Designing a nanobody against a Bacillales dehydrogenase

The target, a dehydrogenase from Bacillales: MSQLYRITRAFQENGESEASGISLEECKAYFASKPDFTYTTVFTVKGQTTMSIEGEFFMWSFGEAQIPFRHFQGDIYVSGTNKAVIPIMMEVAGDLRADVAEA

The starting nanobody, numbered sequentially along its chain: QVQLQESGGGLVQAGGSLRLSCAASGRTYRIYIMGWFRQAPGKEREFVAAIDDDGTMPYDADSVKGRFAISRDNAKNTVYLQMNSLKPEDTAVYYCAALVIVTPGGRRGLKLYWGQGTQVTVSS

Backbone model:
Amino acid sequence: MSQLYRITRAFQENGESEASGISLEECKAYFASKPDFTYTTVFTVKGQTTMSIEGEFFMWSFGEAQIPFRHFQGDIYVSGTNKAVIPIMMEVAGDLRADVAEA
Amino acid sequence: QVQLQESGGGLVQAGGSLRLSCAASGRTYRIYIMGWFRQAPGKEREFVAAIDDDGTMPYDADSVKGRFAISRDNAKNTVYLQMNSLKPEDTAVYYCAALVIVTPGGRRGLKLYWGQGTQVTVSS
Repeated sequence: MSQLYRITRAFQENGESEASGISLEECKAYFASKPDFTYTTVFTVKGQTTMSIEGEFFMWSFGEAQIPFRHFQGDIYVSGTNKAVIPIMMEVAGDLRADVAEA
Repeated sequence: QVQLQESGGGLVQAGGSLRLSCAASGRTYRIYIMGWFRQAPGKEREFVAAIDDDGTMPYDADSVKGRFAISRDNAKNTVYLQMNSLKPEDTAVYYCAALVIVTPGGRRGLKLYWGQGTQVTVSS
């Protein structure tokens, strides 16, 4: 069940409608209090080809791995390849009054 | 729409046990992940335990490891949290949560649902 997920306010049904998404400032404030997250603006993937991606990244440390939570246009994107990230996504979504959806 | 109904909360003495249940109901659904979160007064909500749809990924928070056990009955769309060796620190409202597979417009997606919560109080 490998998938890219997003934490979003745009998927909400019934009740108050969110006109805007999760702001970057809100995202920074939220993750600043979380000791397992580190903010960075460049994400580097090393393999046969090394790639670097600019963006707003909150890196979740899990053992030796770092899993990016990327803020982009009002949503937070997360790879679900490692299922251990899923409860963390649910926690973040709950705290930010958002949902988890497939991207 | 999916509705989550928690039950099994209550007052228990330290060292005691409780079993929480959360049943999912609503129109046809497949539930990918079910889990439990808790929130003590004046504290942020925290993850407790989660389990996927085939039961191969039980995952527990460090604070409850060895004391709590999550299990799931897919035929009843129900998740259980067996809480043993309870401590006053376990006092909180316990919320059930589910990631439900949905197909809006024919595309596969997930939707997060929360229960209303059930109070667990552990007296010393």

Every structure and binding effect described here was inferred by computation, and none was measured.

1. The first mutant, R108F, was predicted to bind far worse than the starting design, which remained the baseline. R108 in CDR3 had formed a salt bridge with the target's E102. Phenylalanine has no charge to offer an acid, which may explain why no reliable binding mode emerged.

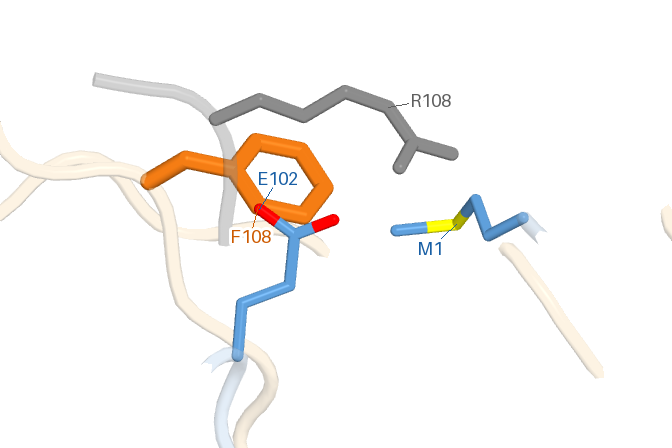
R108F near target residues M1 and E102, with the old side chain gray, the new one orange and the target's residues blue. In every panel, a dashed line is a polar contact in that particular model; the text follows the consensus of the predictions, so the two can differ.

2. G109R/L112V ranked higher and became the baseline. In CDR3, G109 had only grazed the target's E102, whereas arginine packed against target F11; V112 kept leucine's contact with target M90. Backbone hydrogen bonds also appeared from R108 to target E102 and from L110 to target V100. This pairing with a target strand plausibly outweighed some lost packing, though neither swap was tested alone.

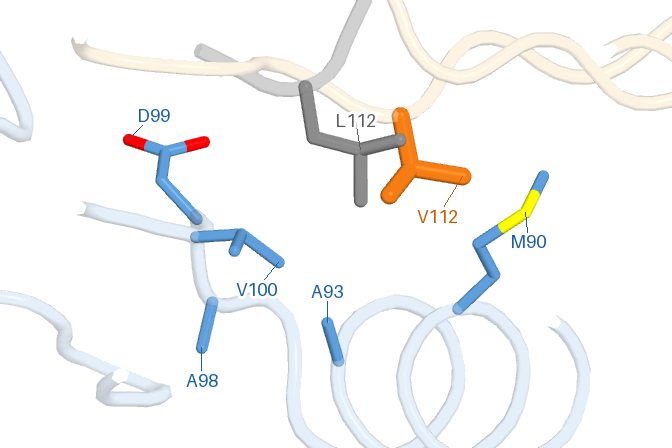
L112V with target residues M90, A93, D99 and V100.

3. With L110Y/V112K, the modelled interface deteriorated sharply. L110 had lain against the target's V100 and A101, and V112 against its M90. A hydroxyl and a charge may have suited these nonpolar surfaces poorly, but there was no trustworthy complex to inspect.

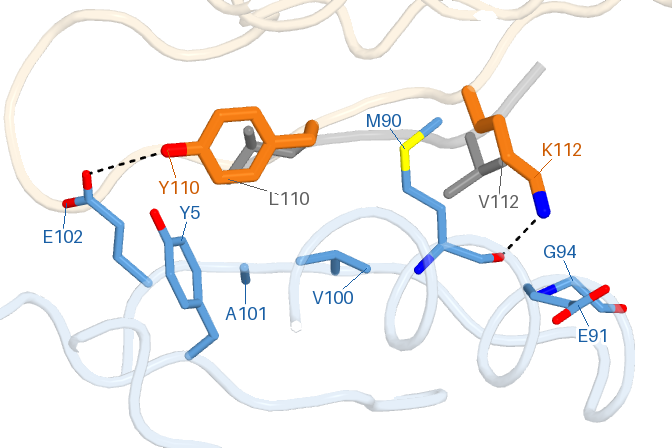
L110Y/V112K with target residues Y5, M90, V100 and A101.

4. A97Q/R109Q ranked about level with the baseline and was not kept. Q97 in CDR3 stayed at the fringe of the interface, while Q109 preserved the contact with target F11 and added target A101. The nanobody shifted, trading some contacts for others. Packing on F11 apparently did not require a charge.

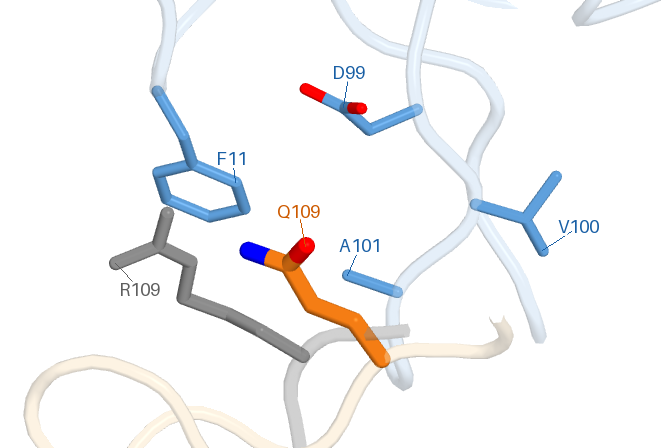
R109Q with target residues F11, D99 and A101.

5. R107H/V112K came out behind in the prediction. H107 in CDR3 reached target F11, and K112 added a salt bridge to target E91 while still touching M90. But the nanobody moved, separating its I33 from target M90, its L99 from target V100 and its R45 from target D95. The new ion pair apparently could not cover those losses.

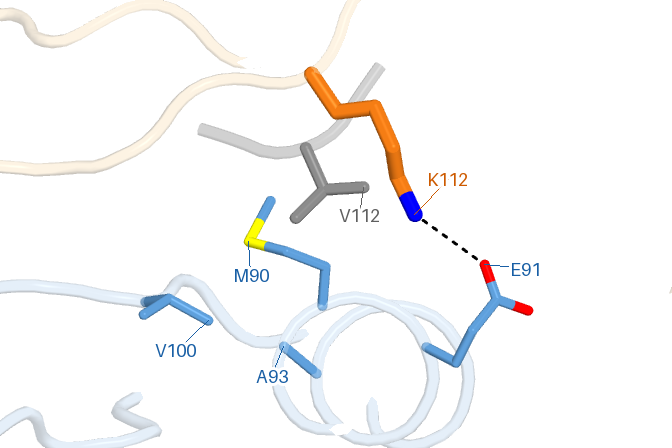
V112K with target residues M90 and E91.

6. R108H/R109I was predicted to bind worse. I109 still packed on target F11, but H108 hardly reached target E102, giving up arginine's salt bridge and backbone hydrogen bonds. Histidine is shorter and mostly uncharged, so position 108 was the likelier cause.

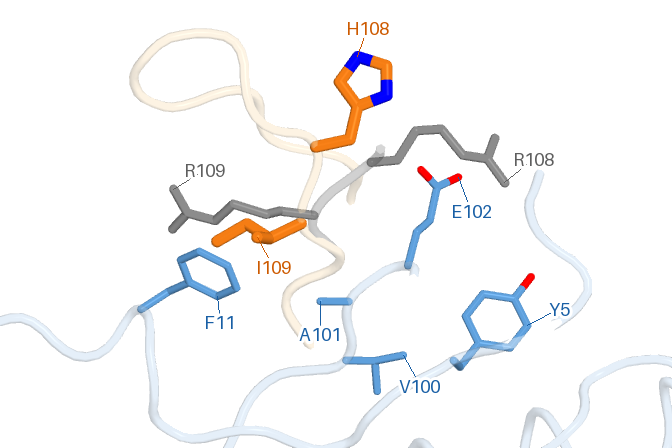
R108H/R109I with target residues F11 and E102.

7. D52N ranked lower. D52 in CDR2 had formed a salt bridge with the target's K83, whereas asparagine, similar in shape but neutral, held no lasting contact. The charge seemed to matter in this baseline.

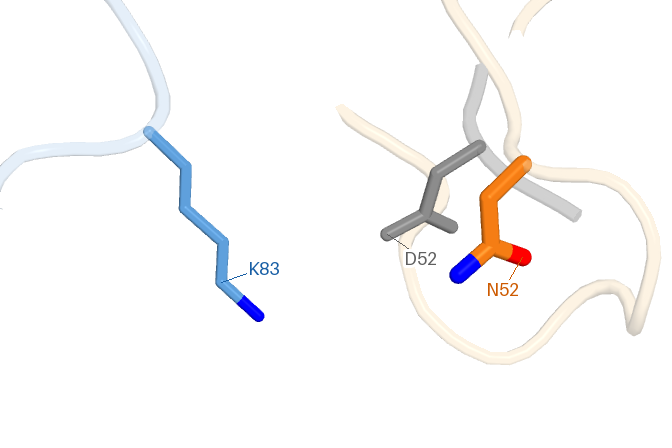
D52N with target residue K83.

8. With L110W, the modelled interface improved, giving a new baseline. Tryptophan kept the backbone hydrogen bond to target V100 and the packing on V100 and A101, and extended to target Y5 and E102. Its broad ring probably covered the strands more fully than leucine. The gain came despite a lost salt bridge between framework E44 and target K34.

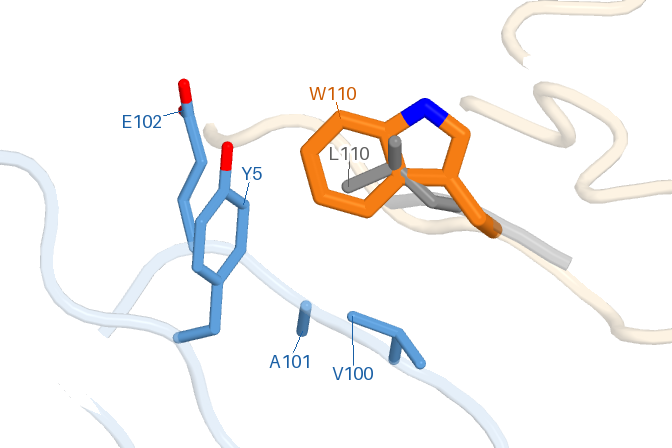
L110W with target residues Y5, V100, A101 and E102.

9. Y59F/L99R/R108L/R109V fell far behind in the prediction, with no dependable docking. Y59 in CDR2 had packed on the target's F62 and A84. The CDR3 swaps removed salt bridges to target E102 and D99 and put a charge where leucine had met target M90 and V100. Any of these could have contributed.

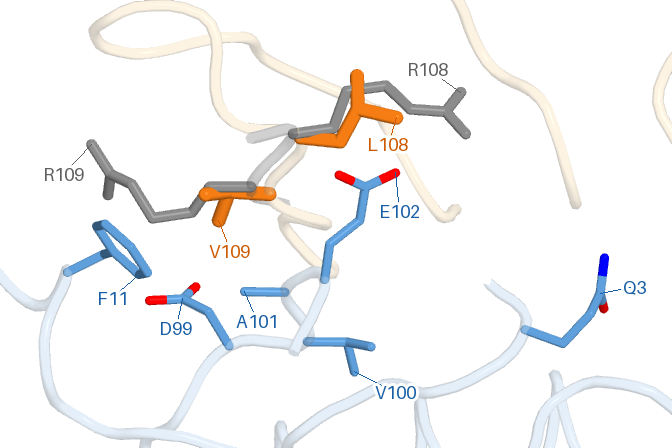
R108L/R109V with target residues F11, D99 and E102.

10. M57E/K111R left predicted binding essentially unchanged and was set aside. In CDR2, E57 replaced methionine's packing on target K83 with a salt bridge. In CDR3, R111 kept lysine's salt bridge to target D99 and added a hydrogen bond to the backbone of target F11, while framework W114 lost target E91. The extra polar contacts brought no net benefit.

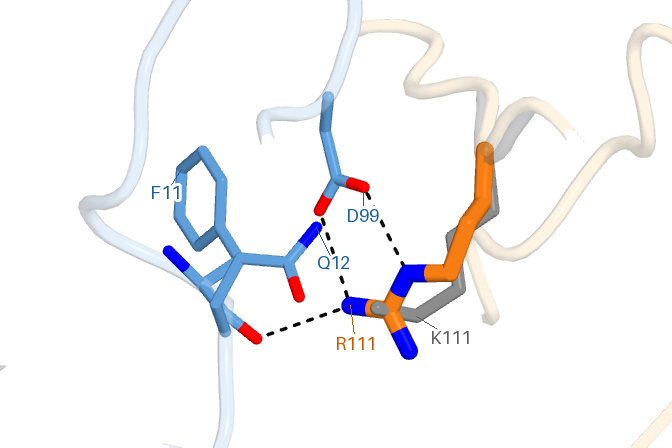
K111R with target residues F11 and D99.

11. Y59M/L99I ranked far lower, and the complex could not be modelled convincingly. Methionine removed the ring that had rested on target F62 and A84. Isoleucine is as hydrophobic as leucine but branches nearer the backbone, which might have spoiled the fit against target M90 and V100.

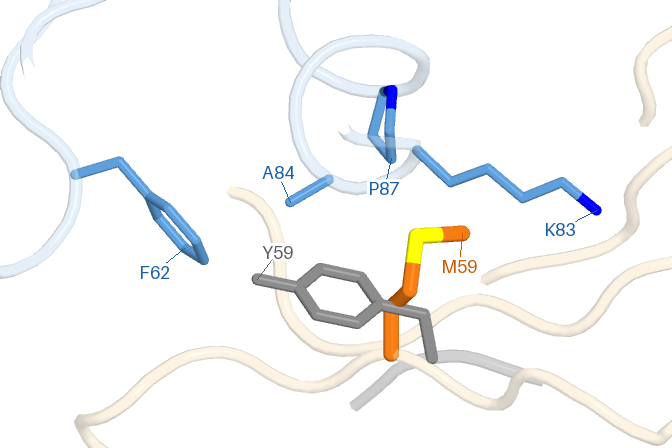
Y59M with target residues F62, K83, A84 and P87.

12. Y59M/A98Y came out roughly even in the prediction, so the baseline stood. M59 packed on target P87 instead of F62 and A84, and Y98 in CDR3, like alanine, only brushed target M90. Since Y59M was tolerated here, L99I became the stronger suspect in the previous mutant.

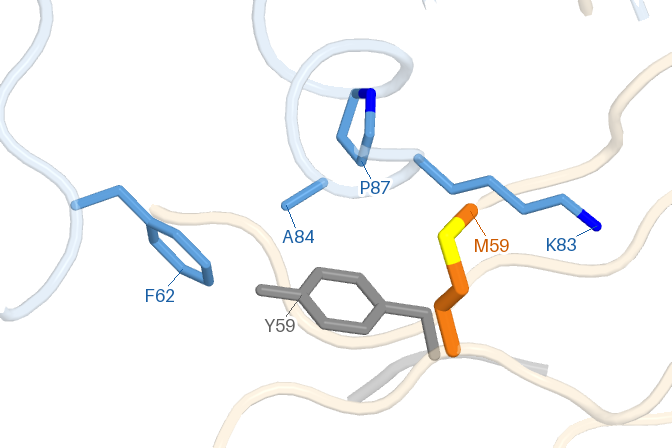
Y59M with target residues F62, A84 and P87.

13. Y32F/A50L/Y59W/L99Q was predicted to bind much worse, with no credible placement on the target. Y32 in CDR1 and A50 in CDR2 had made only glancing contacts, with target Y5 and P87 respectively. Extra bulk at 50 and 59 may have crowded the interface, or polar Q99 may have suited target M90 and V100 badly.

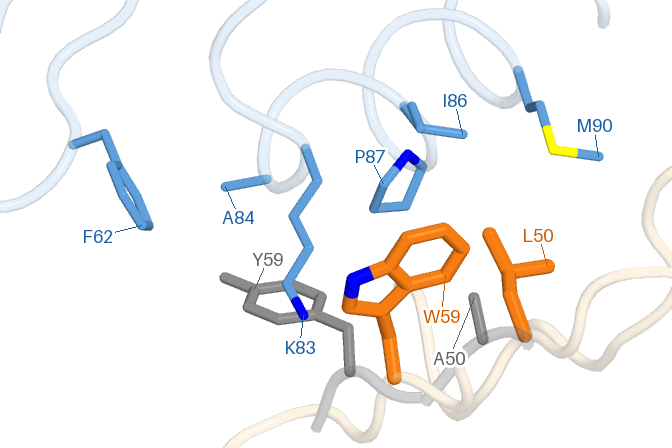
A50L/Y59W with target residues F62, A84 and P87.

14. With Y32S/Y59H/R108Q/R109S, the modelled interface deteriorated severely and no settled arrangement remained. Both arginines that had paired with the target's E102 and D99 were gone, as were two tyrosines. The result echoed earlier losses of R108, without isolating it.

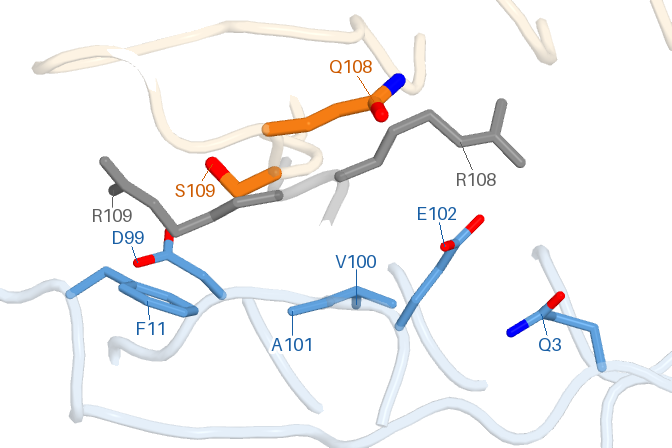
R108Q/R109S with target residues F11, D99 and E102.

15. I101Q/K111R came out ahead in the prediction and was carried forward. Position 101 in CDR3 made no persistent target contact before or after, and R111 bridged to target D99 as lysine had. The contacts did not explain the gain, and K111R had brought none when paired with M57E.

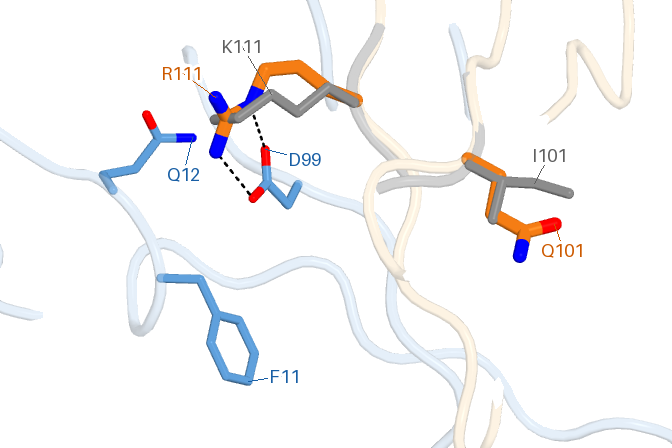
I101Q/K111R with target residues F11, Q12 and D99.

16. L99S/V112A ranked lower. Both smaller side chains still touched the target's M90, but S99 lost target V100 and A112 lost target G94. W110 also slipped off target A101. This nonpolar patch probably needed more bulk to cover it.

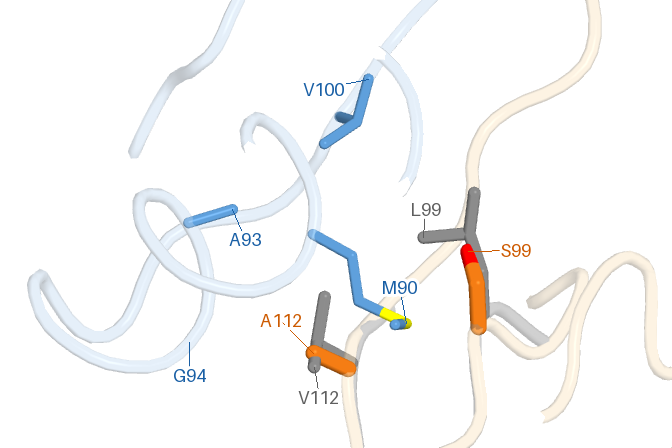
L99S/V112A with target residues M90, G94 and V100.

17. Y59E made little difference to predicted binding and was not adopted. Glutamate kept the contact with target A84 and gave up F62, suggesting that the aromatic ring at 59 was dispensable.

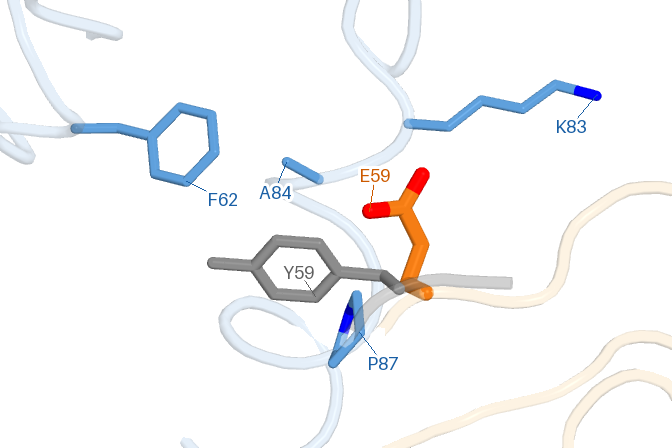
Y59E with target residues F62, K83 and A84.

18. I33W/D52N/V102I/R107L was predicted to bind better and became the baseline. In CDR1, W33 kept target I86 but lost M90, and neighboring Y32 now packed on target Y5. In CDR3, I102 reached target F11 and D99, where valine had lacked steady contact, while L107 gave up a hydrogen bond to the backbone of target A103. D52 had already lost its salt bridge, perhaps making asparagine cheaper than before. The added packing may have driven the gain, but no single swap could be credited.

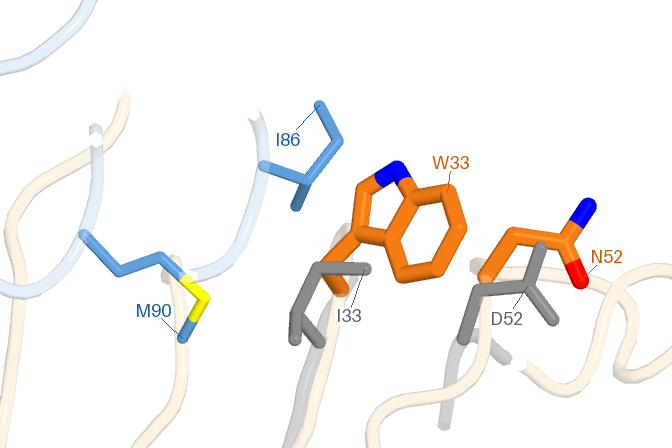
I33W/D52N with target residues I86 and M90.

19. W33L/L99P/W110Y/V112Y ranked far lower, with no convincing complex. It shrank the tryptophans lying on target I86 and Y5, put a bulky ring where valine had fitted against target M90, A93 and G94, and introduced a backbone-restricting proline into CDR3. Their separate effects could not be resolved.

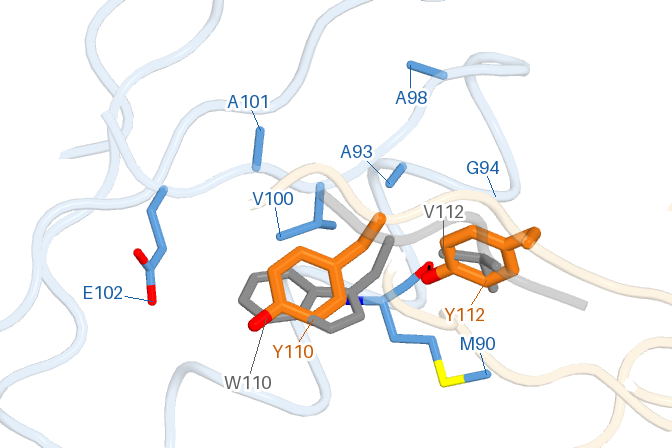
W110Y/V112Y with target residues M90, G94, V100 and E102.

The best design was mutant 18, which carried I33W/D52N/I101Q/V102I/R107L/G109R/L110W/K111R/L112V. It had a confidently modelled interface and was predicted to bind far better than the starting nanobody.

Its sequence: QVQLQESGGGLVQAGGSLRLSCAASGRTYRIYWMGWFRQAPGKEREFVAAINDDGTMPYDADSVKGRFAISRDNAKNTVYLQMNSLKPEDTAVYYCAALVQITPGGLRRWRVYWGQGTQVTVSS

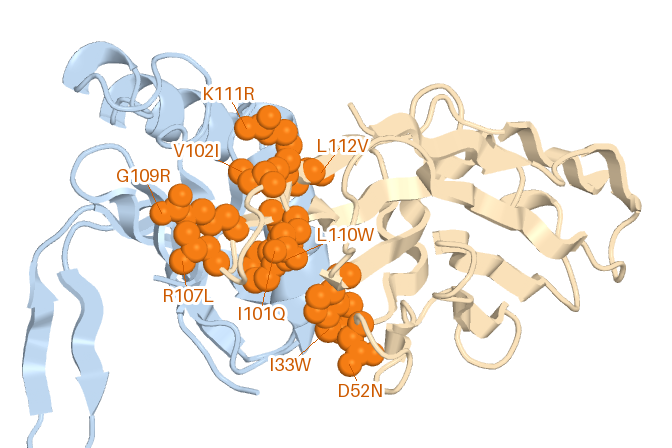
The whole final complex, with the target pale blue, the nanobody pale orange and the side chains that differ from the start as orange spheres.

For this target, the predictions favored a CDR3 that paired its backbone with target V100 and E102. They favored arginine at nanobody position 108 against target E102, tryptophan at 110 across target Y5, V100 and A101, and a positive side chain at 111 facing target D99. Target F11 accepted packing from R109 and I102, though 109 seemed less particular about charge.

Over the target's M90, the predictions favored leucine at 99 and a modest hydrophobic residue such as valine at 112. The nanobody's W33, F37, F47 and Y59 covered the helical surface around target I86 and P87, with 59 tolerating quite different side chains, while framework R45 paired with target E91 and D95.

The main things to avoid were replacing R108 or L99 and putting lysine at 112. Every mutant that did so ranked lower, although only R108 was tested alone. Added salt bridges were no guarantee of better predicted binding.